# Reading the interface between a nanobody and desulfoferrodoxin

The target is desulfoferrodoxin, a non-heme iron protein that reduces superoxide. The site consists mostly of loops, with a few strand residues, and mixes charged, polar and hydrophobic side chains.

Target sequence: MKEPKFFRCKHCGNIVEKIYDSGVVPVCCDEEMEELVANTVDASKEKHVPSVSVDGNIVKVQVGEVAHPMEEKHYIMWIYLLTKKGCQRKNLEPGEEPKAVFTLEDDELIAVYEYCNLHGLWKKELK

Starting nanobody: QWQLVESGGGLVQAGGSLRLSCTASGFPVSRHEMGWYRQTAGNEREWVAFIKPNGRAGYADSVKGRFTISRDNAKNTVYLQMNSLKPEDTAVYYCAAKIFKGGRNENYWGQGTPVTVSS

Here is the predicted structure of the unmutated complex.
């Protein structure tokens, strides 16, 4: 299964995902967007790497092993599942818990990603 | 070449008002989250307010209801209206433009404008 490709505008902060990858780098605000590479920012792993529990077809995620802050200036913006057949995403807002519960139907979890507005993209691979 | 120039600081009595300005060159303020921070001697810079490209503003709890951030895109300028000033608001105030680099948010800073609030 193809790893998702996320990009962020250096100026306005727009985030996009390539649903189909032509190989052309997206442009926003007259400049090529920066590709987000998971687990490359120097920050707390225990607060950023997703903690994942799978029970049957239920996937429970907390970001991270130690719960991440959910404040206006510093919060987890979304949790994203990569599965064999596709993906699922839950958006989060400041004041919510840094958690998500997903249901898989005839599918298999590959990896879980999350995006911190200050510290970037992080993932946990399950294989 | 990017530049941020703050102005409008000075000495004011407690209860008074000041309006700070931050004029940008080299980039449009409308495309960045712009912010104000303040710093007292020996301390880290403290966030005060932001305004996002979409116009949404946010404030630190210590200034809510007293300070207002605004933007004039035609003048490429961001303002901080500071009302009901307290001695605790005494600091050097910095304008910042948020940029994204290497997977992280970073700030591009102005030189600062000092504000003194006397009791």
């Amino acid at each position: 299964m193809k790893e998702p490709k996320f990009f962020r505008c250096k100026h306005c902060g727009n985030i996009v995902e390539k649903i189909y990858d032509s190989g052309v780098v997206p442009v926003c605000c007259d400049e090529e967007m920066e590709e987000l590479v998971a687990n490359t920012v120097d920050a707390s792993k225990e607060k950023h790497v997703p903690s994942v529990s799978v029970d049957g077809n239920i996937v429970k995620v907390q970001v991270g092993e130690v719960a991440h802050p959910m404040e206006e200036k510093h919060y987890i913006m979304w949790i994203y599942l990569l599965t064999k057949k596709g993906c699922q995403r839950k958006n989060l807002e400041p004041g919510e818990e840094p958690k998500a519960v997903f249901t898989l139907e005839d599918d298999e979890l590959i990896a879980v990603y999350e995006y911190c507005n200050l510290h970037g993209l992080w993932k946990k691979e399950l294989k | 070449q990017w530049q941020l120039v703050e102005s409008g600081g000075g000495l004011v009595q407690a209860g008074g008002s000041l309006r700070l300005s931050c004029t940008a060159s080299g980039f449009p303020v409308s495309r960045h989250e712009m912010g104000w921070y303040r710093q007292t001697a020996g301390n880290e810079r403290e966030w005060v307010a932001f305004i996002k490209p979409n116009g949404r503003a946010g404030y630190a709890d210590s200034v809510k209801g007293r300070f207002t951030i605004s933007r004039d895109n035609a003048k490429n300028t961001v303002y901080l209206q500071m009302n009901s000033l307290k001695p605790e608001d005494t600091a050097v105030y910095y304008c910042a433009a948020k940029i994204f680099k290497g997977g992280r948010n970073e700030n591009y800073w102005g030189q600062g404008t000092p504000v003194t609030v006397s009791s």

All structures and binding outcomes here are computed, and none has been checked by experiment. Each candidate mutates the best design so far and is compared with it. Numbering is sequential along each chain, and residues belong to the nanobody unless marked as the target's.

## H32T/N105E

Q: Is predicted binding tighter, looser or the same with H32T/N105E?

A: About the same, so neither mutation is kept. In CDR1, T32 loses histidine's hydrogen bond to target H11. In CDR3, E105 rests against target N117 and L118 but loses the hydrogen bonds to target R8 and N117. Other contacts also go, perhaps offset by new ones from F100 and G103.

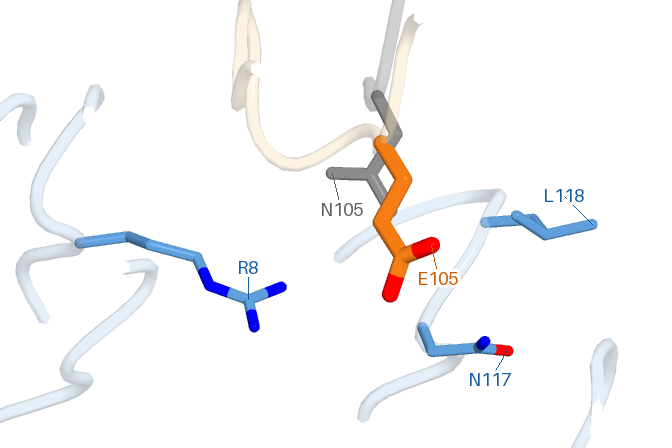
N105E beside target R8, N117 and L118, with the old side chain gray, the new one orange and target residues blue. These views use one predicted model apiece and draw its polar contacts as dashes; some don't hold up in repeat predictions, and the text doesn't count them.

## H32L/K101I

Q: What does H32L/K101I do to the modelled strength of the complex?

A: It weakens it greatly. Beforehand, H32 hydrogen-bonds to target H11, while CDR3's K101 only grazes target E34. The candidate cannot be placed reliably, and neither mutation can be blamed alone.

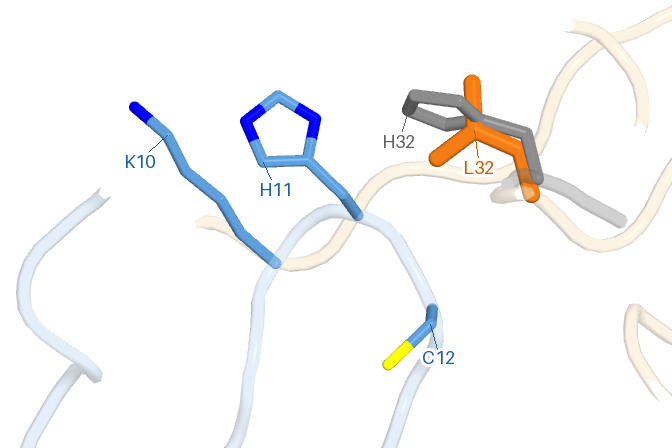
H32L beside target K10, H11 and C12.

## H32K

Q: Would dropping H32K mean missing a better predicted binder?

A: No, predicted binding declines. No dependable pose emerges, but flexible, charged lysine may be a poor substitute for a ring against target H11.

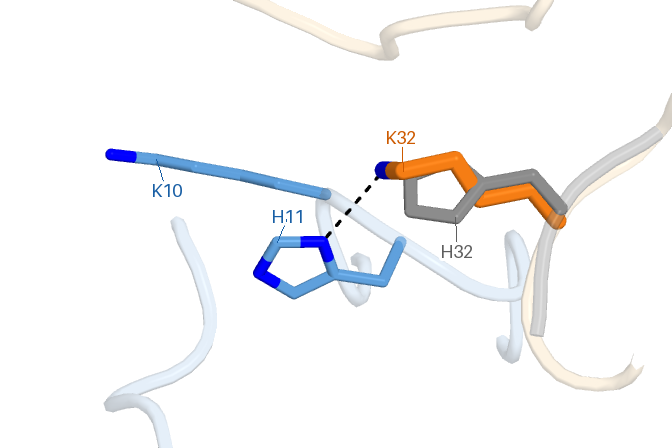
H32K beside target K10 and H11.

## M34I

Q: Give a verdict on M34I: tighter, looser or the same predicted binding?

A: Tighter, and M34I is carried forward. Neither side chain at this CDR1 position steadily touches the target. Elsewhere, R56 gains a salt bridge with target E93 and N105 a hydrogen bond to target L118's backbone, while R104 loses one to target D42's. Position 34 usually faces the nanobody core, so the effect may be indirect.

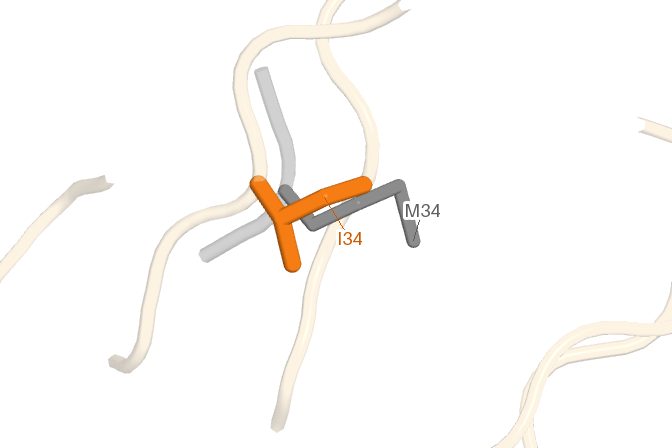
M34I, with no target residue near enough to draw.

## R31F

Q: How does R31F affect the complex's predicted strength?

A: It weakens it sharply. In CDR1, R31 forms a salt bridge with target D30, lies against target C29 and shares a backbone hydrogen bond with target C12. Phenylalanine cannot supply the charge pair, a possible cause, although the candidate's pose is too uncertain to tell.

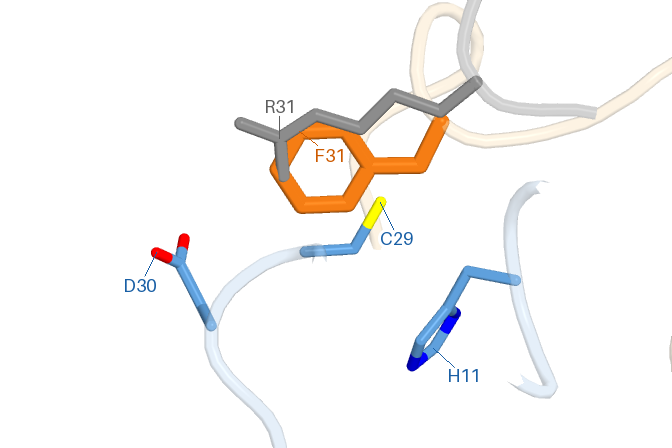
R31F beside target H11, C29 and D30.

## F100E

Q: If F100E leaves the panel, is a better predicted binder lost?

A: No, predicted binding falls steeply. In CDR3, F100 nestles against target R8, K10, E34 and L36. Glutamate keeps the target K10 contacts and forms a salt bridge with target R8, but covers less surface and brings like charge near target E34. G102 and G103 also lose their hydrogen bonds to that residue. These costs apparently outweigh the new bridge.

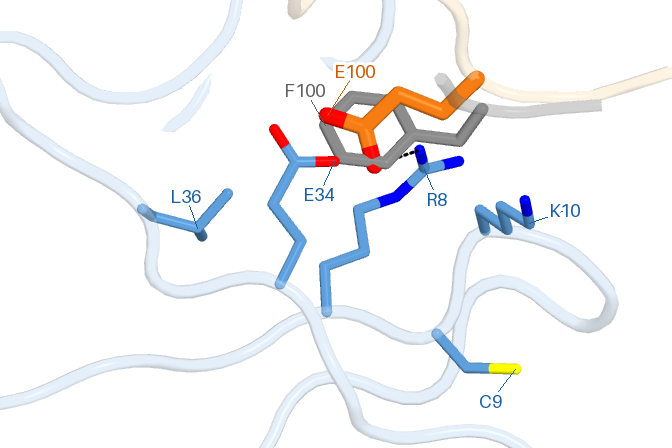
F100E among target R8, C9, K10, E34 and L36.

## H32T

Q: Is computed binding tighter, looser or the same with H32T alone?

A: Much looser, with no trustworthy pose. Threonine may be too short to replace histidine against target H11. Why it is tolerated alongside N105E, before M34I, remains unclear.

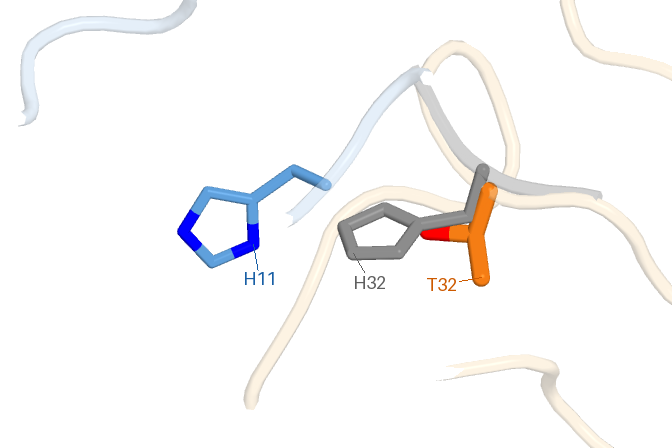
H32T beside target H11.

## H32Y/G58A

Q: What does H32Y/G58A do to the complex's modelled strength?

A: It strengthens it, and both mutations are kept. Tyrosine, another polar ring, preserves the packing and hydrogen bond with target H11. In CDR2, A58 presses against target E72, which glycine hardly reaches. F50 loses contact with target E72, and R56 with target E93. This candidate alone cannot apportion the credit.

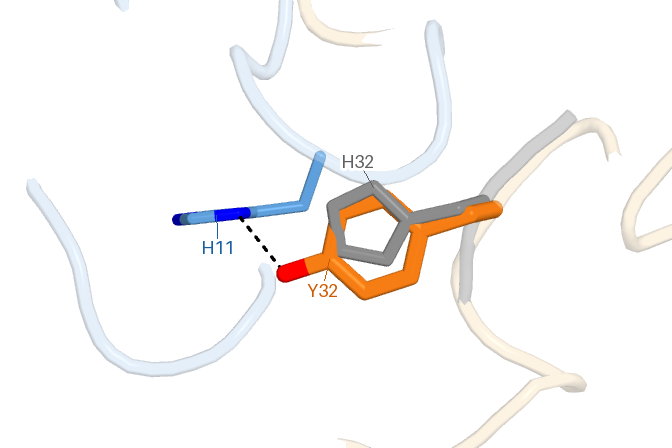
H32Y beside target H11.

## K98S

Q: Would skipping K98S mean overlooking a better predicted binder?

A: Yes, it is predicted to bind better and is carried forward. In CDR3, K98 sits near the equally positive target K73. Small, neutral serine probably relieves that repulsion while only brushing target H11. W47 also gains contact with target E72.

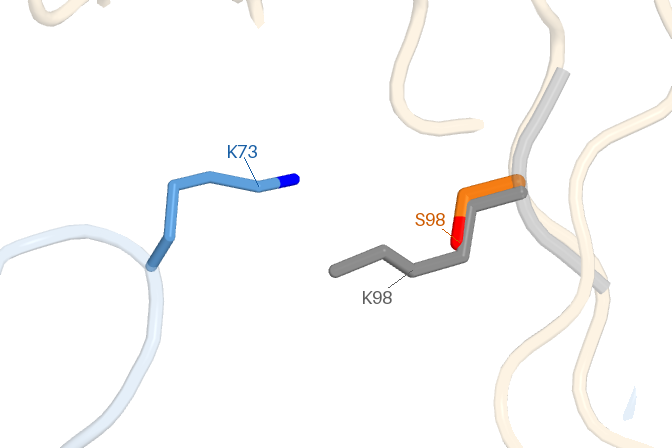
K98S beside target K73.

## E33D

Q: Give a verdict on E33D: tighter, looser or the same predicted binding?

A: Looser. CDR1's E33 forms a salt bridge with target K73, whereas D33 makes no lasting contact. The charge is unchanged, so the loss of one methylene of reach is the likely cause.

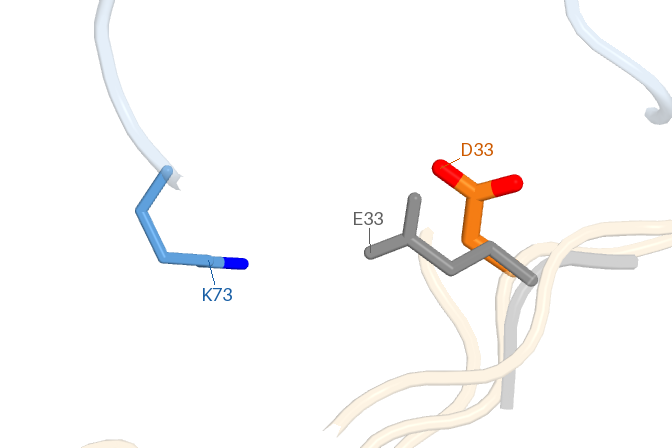
E33D beside target K73.

## R31H/I99E

Q: How does R31H/I99E change the complex's computed strength?

A: It weakens it. H31 keeps the contacts with target C12 and C29 but loses the salt bridge to target D30. CDR3 position 99 just skims target K10 before and after. The missing bridge is a plausible cause, though I99E may contribute.

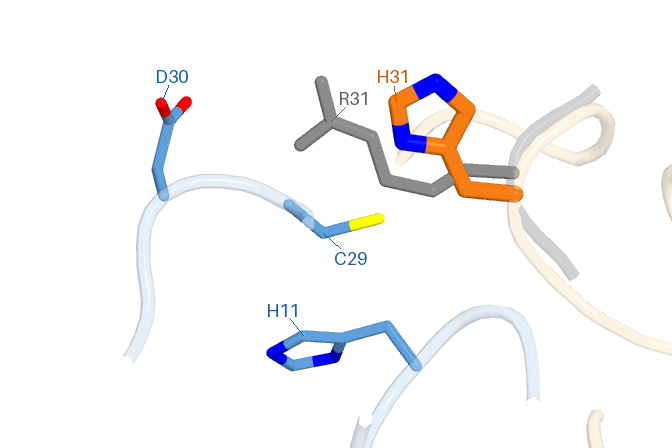
R31H beside target H11, C29 and D30.

## F50K

Q: Would dropping F50K cost the panel a better predicted binder?

A: No, predicted binding is far worse. CDR2's F50 lies against target E72 and K73, and the candidate has no reliable pose. Lysine removes the aromatic surface and may repel target K73.

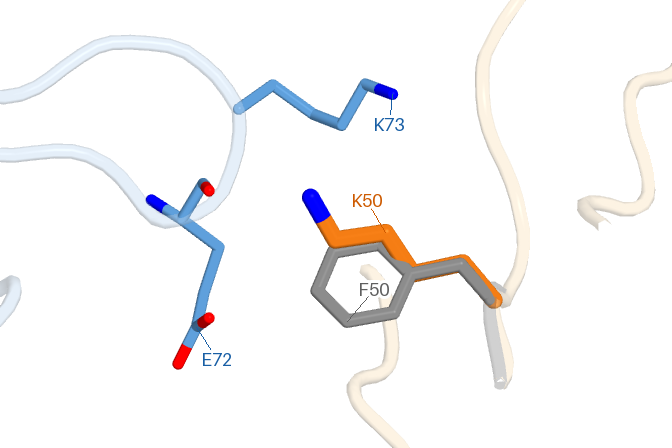
F50K laid onto the earlier design's pose, beside target E72 and K73.

## K101R

Q: Is modelled binding tighter, looser or the same with K101R?

A: About the same, so K101 stays. Both side chains are positive and scarcely meet target E34, which probably explains the indifference.

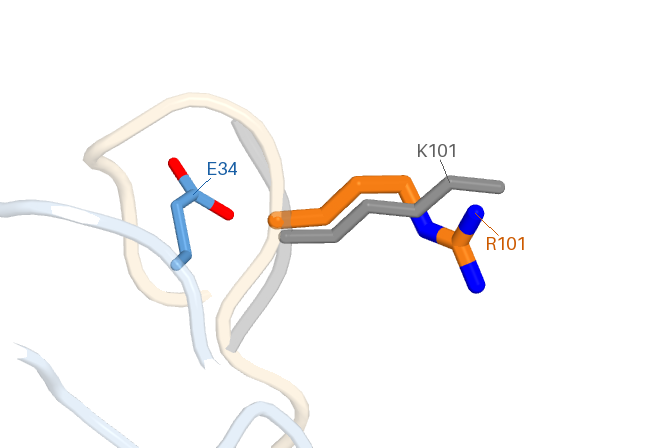
K101R beside target E34.

## Y32A/A57T

Q: What does Y32A/A57T do to the complex's predicted strength?

A: It weakens it greatly. A32 loses tyrosine's packing and hydrogen bond with target H11, while CDR2 position 57 has no consistent contact either way. The lost ring is the likelier cause, but the mutations are not tested separately.

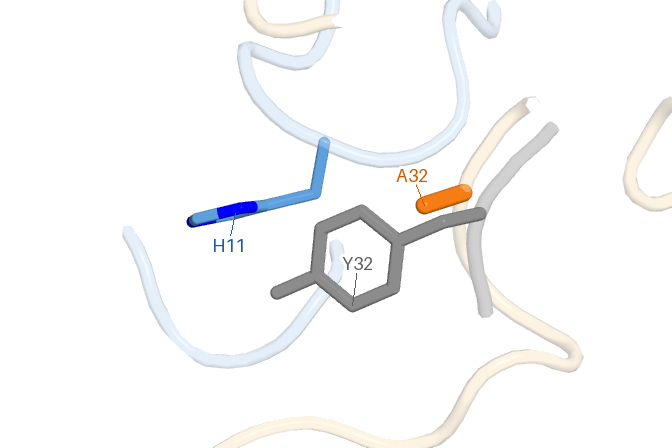
Y32A beside target H11.

## A58G

Q: Would leaving out A58G mean missing a better predicted binder?

A: No, predicted binding is about the same, and A58 stays. Glycine gives up most contact with target E72, and Y37 loses its hydrogen bond to target K73, at little apparent cost. This suggests that H32Y supplies most of the H32Y/G58A gain.

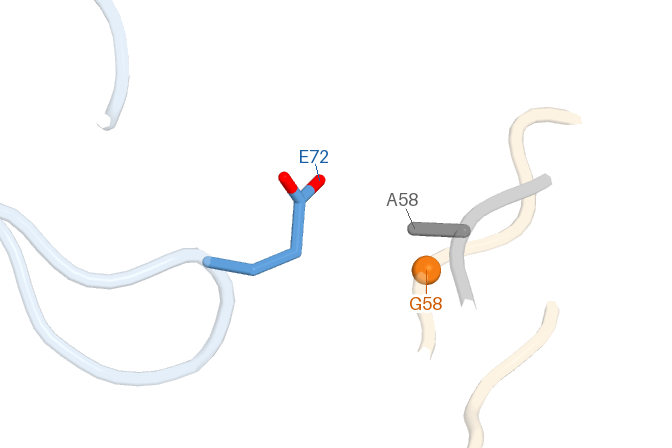
A58G beside target E72.

## F50N/F100Q

Q: Give a verdict on F50N/F100Q: tighter, looser or the same computed binding?

A: Far looser. N50 loses target E72 and only grazes target K73. Q100 retains target R8 and K10 but no longer covers target E34 and L36. Smaller polar amides probably cannot replace the rings' broad surfaces, though each mutation's share is unknown.

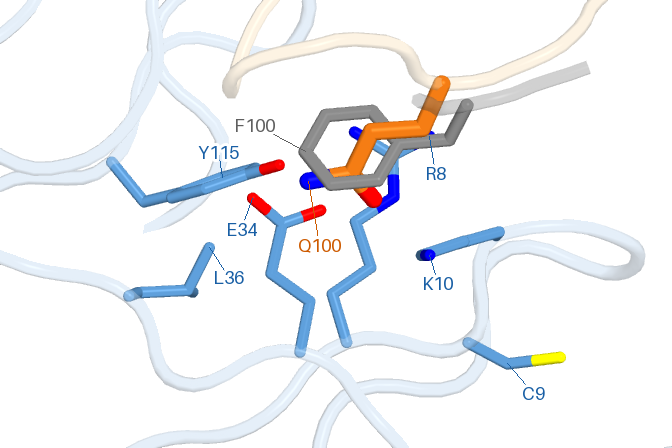
F100Q among target R8, C9, K10, E34, L36 and Y115.

## R56L

Q: How does R56L affect the complex's modelled strength?

A: It weakens it. CDR2's R56 forms a salt bridge with target E72, while uncharged leucine finds no stable contact. N105 also loses its hydrogen bond to target N117's backbone, and both losses may matter.

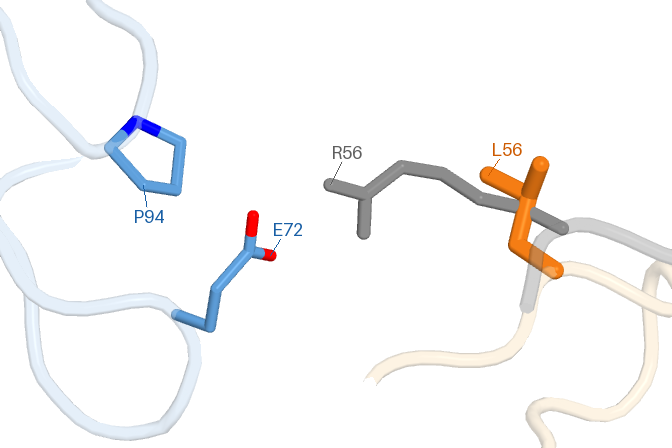
R56L beside target E72 and P94.

## What this target wants

The best design overall carries H32Y/M34I/G58A/K98S. It is predicted to bind far better than the starting nanobody, with moderate confidence in its interface.

Final sequence: QWQLVESGGGLVQAGGSLRLSCTASGFPVSRYEIGWYRQTAGNEREWVAFIKPNGRAAYADSVKGRFTISRDNAKNTVYLQMNSLKPEDTAVYYCAASIFKGGRNENYWGQGTPVTVSS

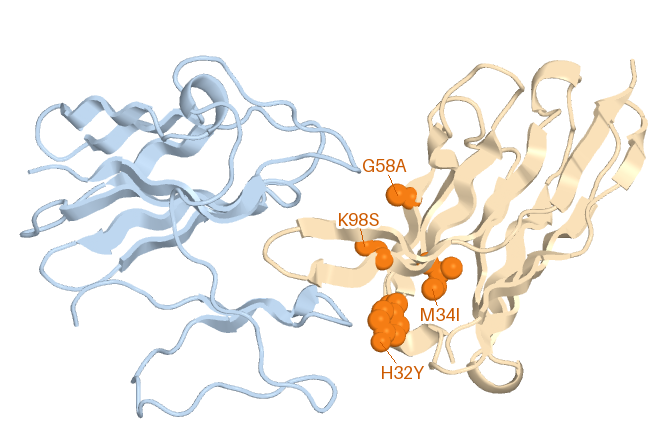
The final complex, with the target pale blue, the nanobody pale orange and side chains that differ from the start as orange spheres.

The predictions favor aromatic side chains at three positions: a hydrogen-bonding ring at 32, probably best as tyrosine, against target H11; F50 against target E72 and K73; and F100 across target R8, K10, E34 and L36. They also favor opposite charges with enough reach, pairing R31 with target D30, E33 with target K73 and R56 with target E72. Isoleucine is preferred to methionine at 34, and neutral serine to lysine at 98.

Conservative swaps at 58 and 101 make little difference. The predictions argue against removing the rings, shortening or neutralizing the salt-bridge partners, and placing like charges near target E34 or K73.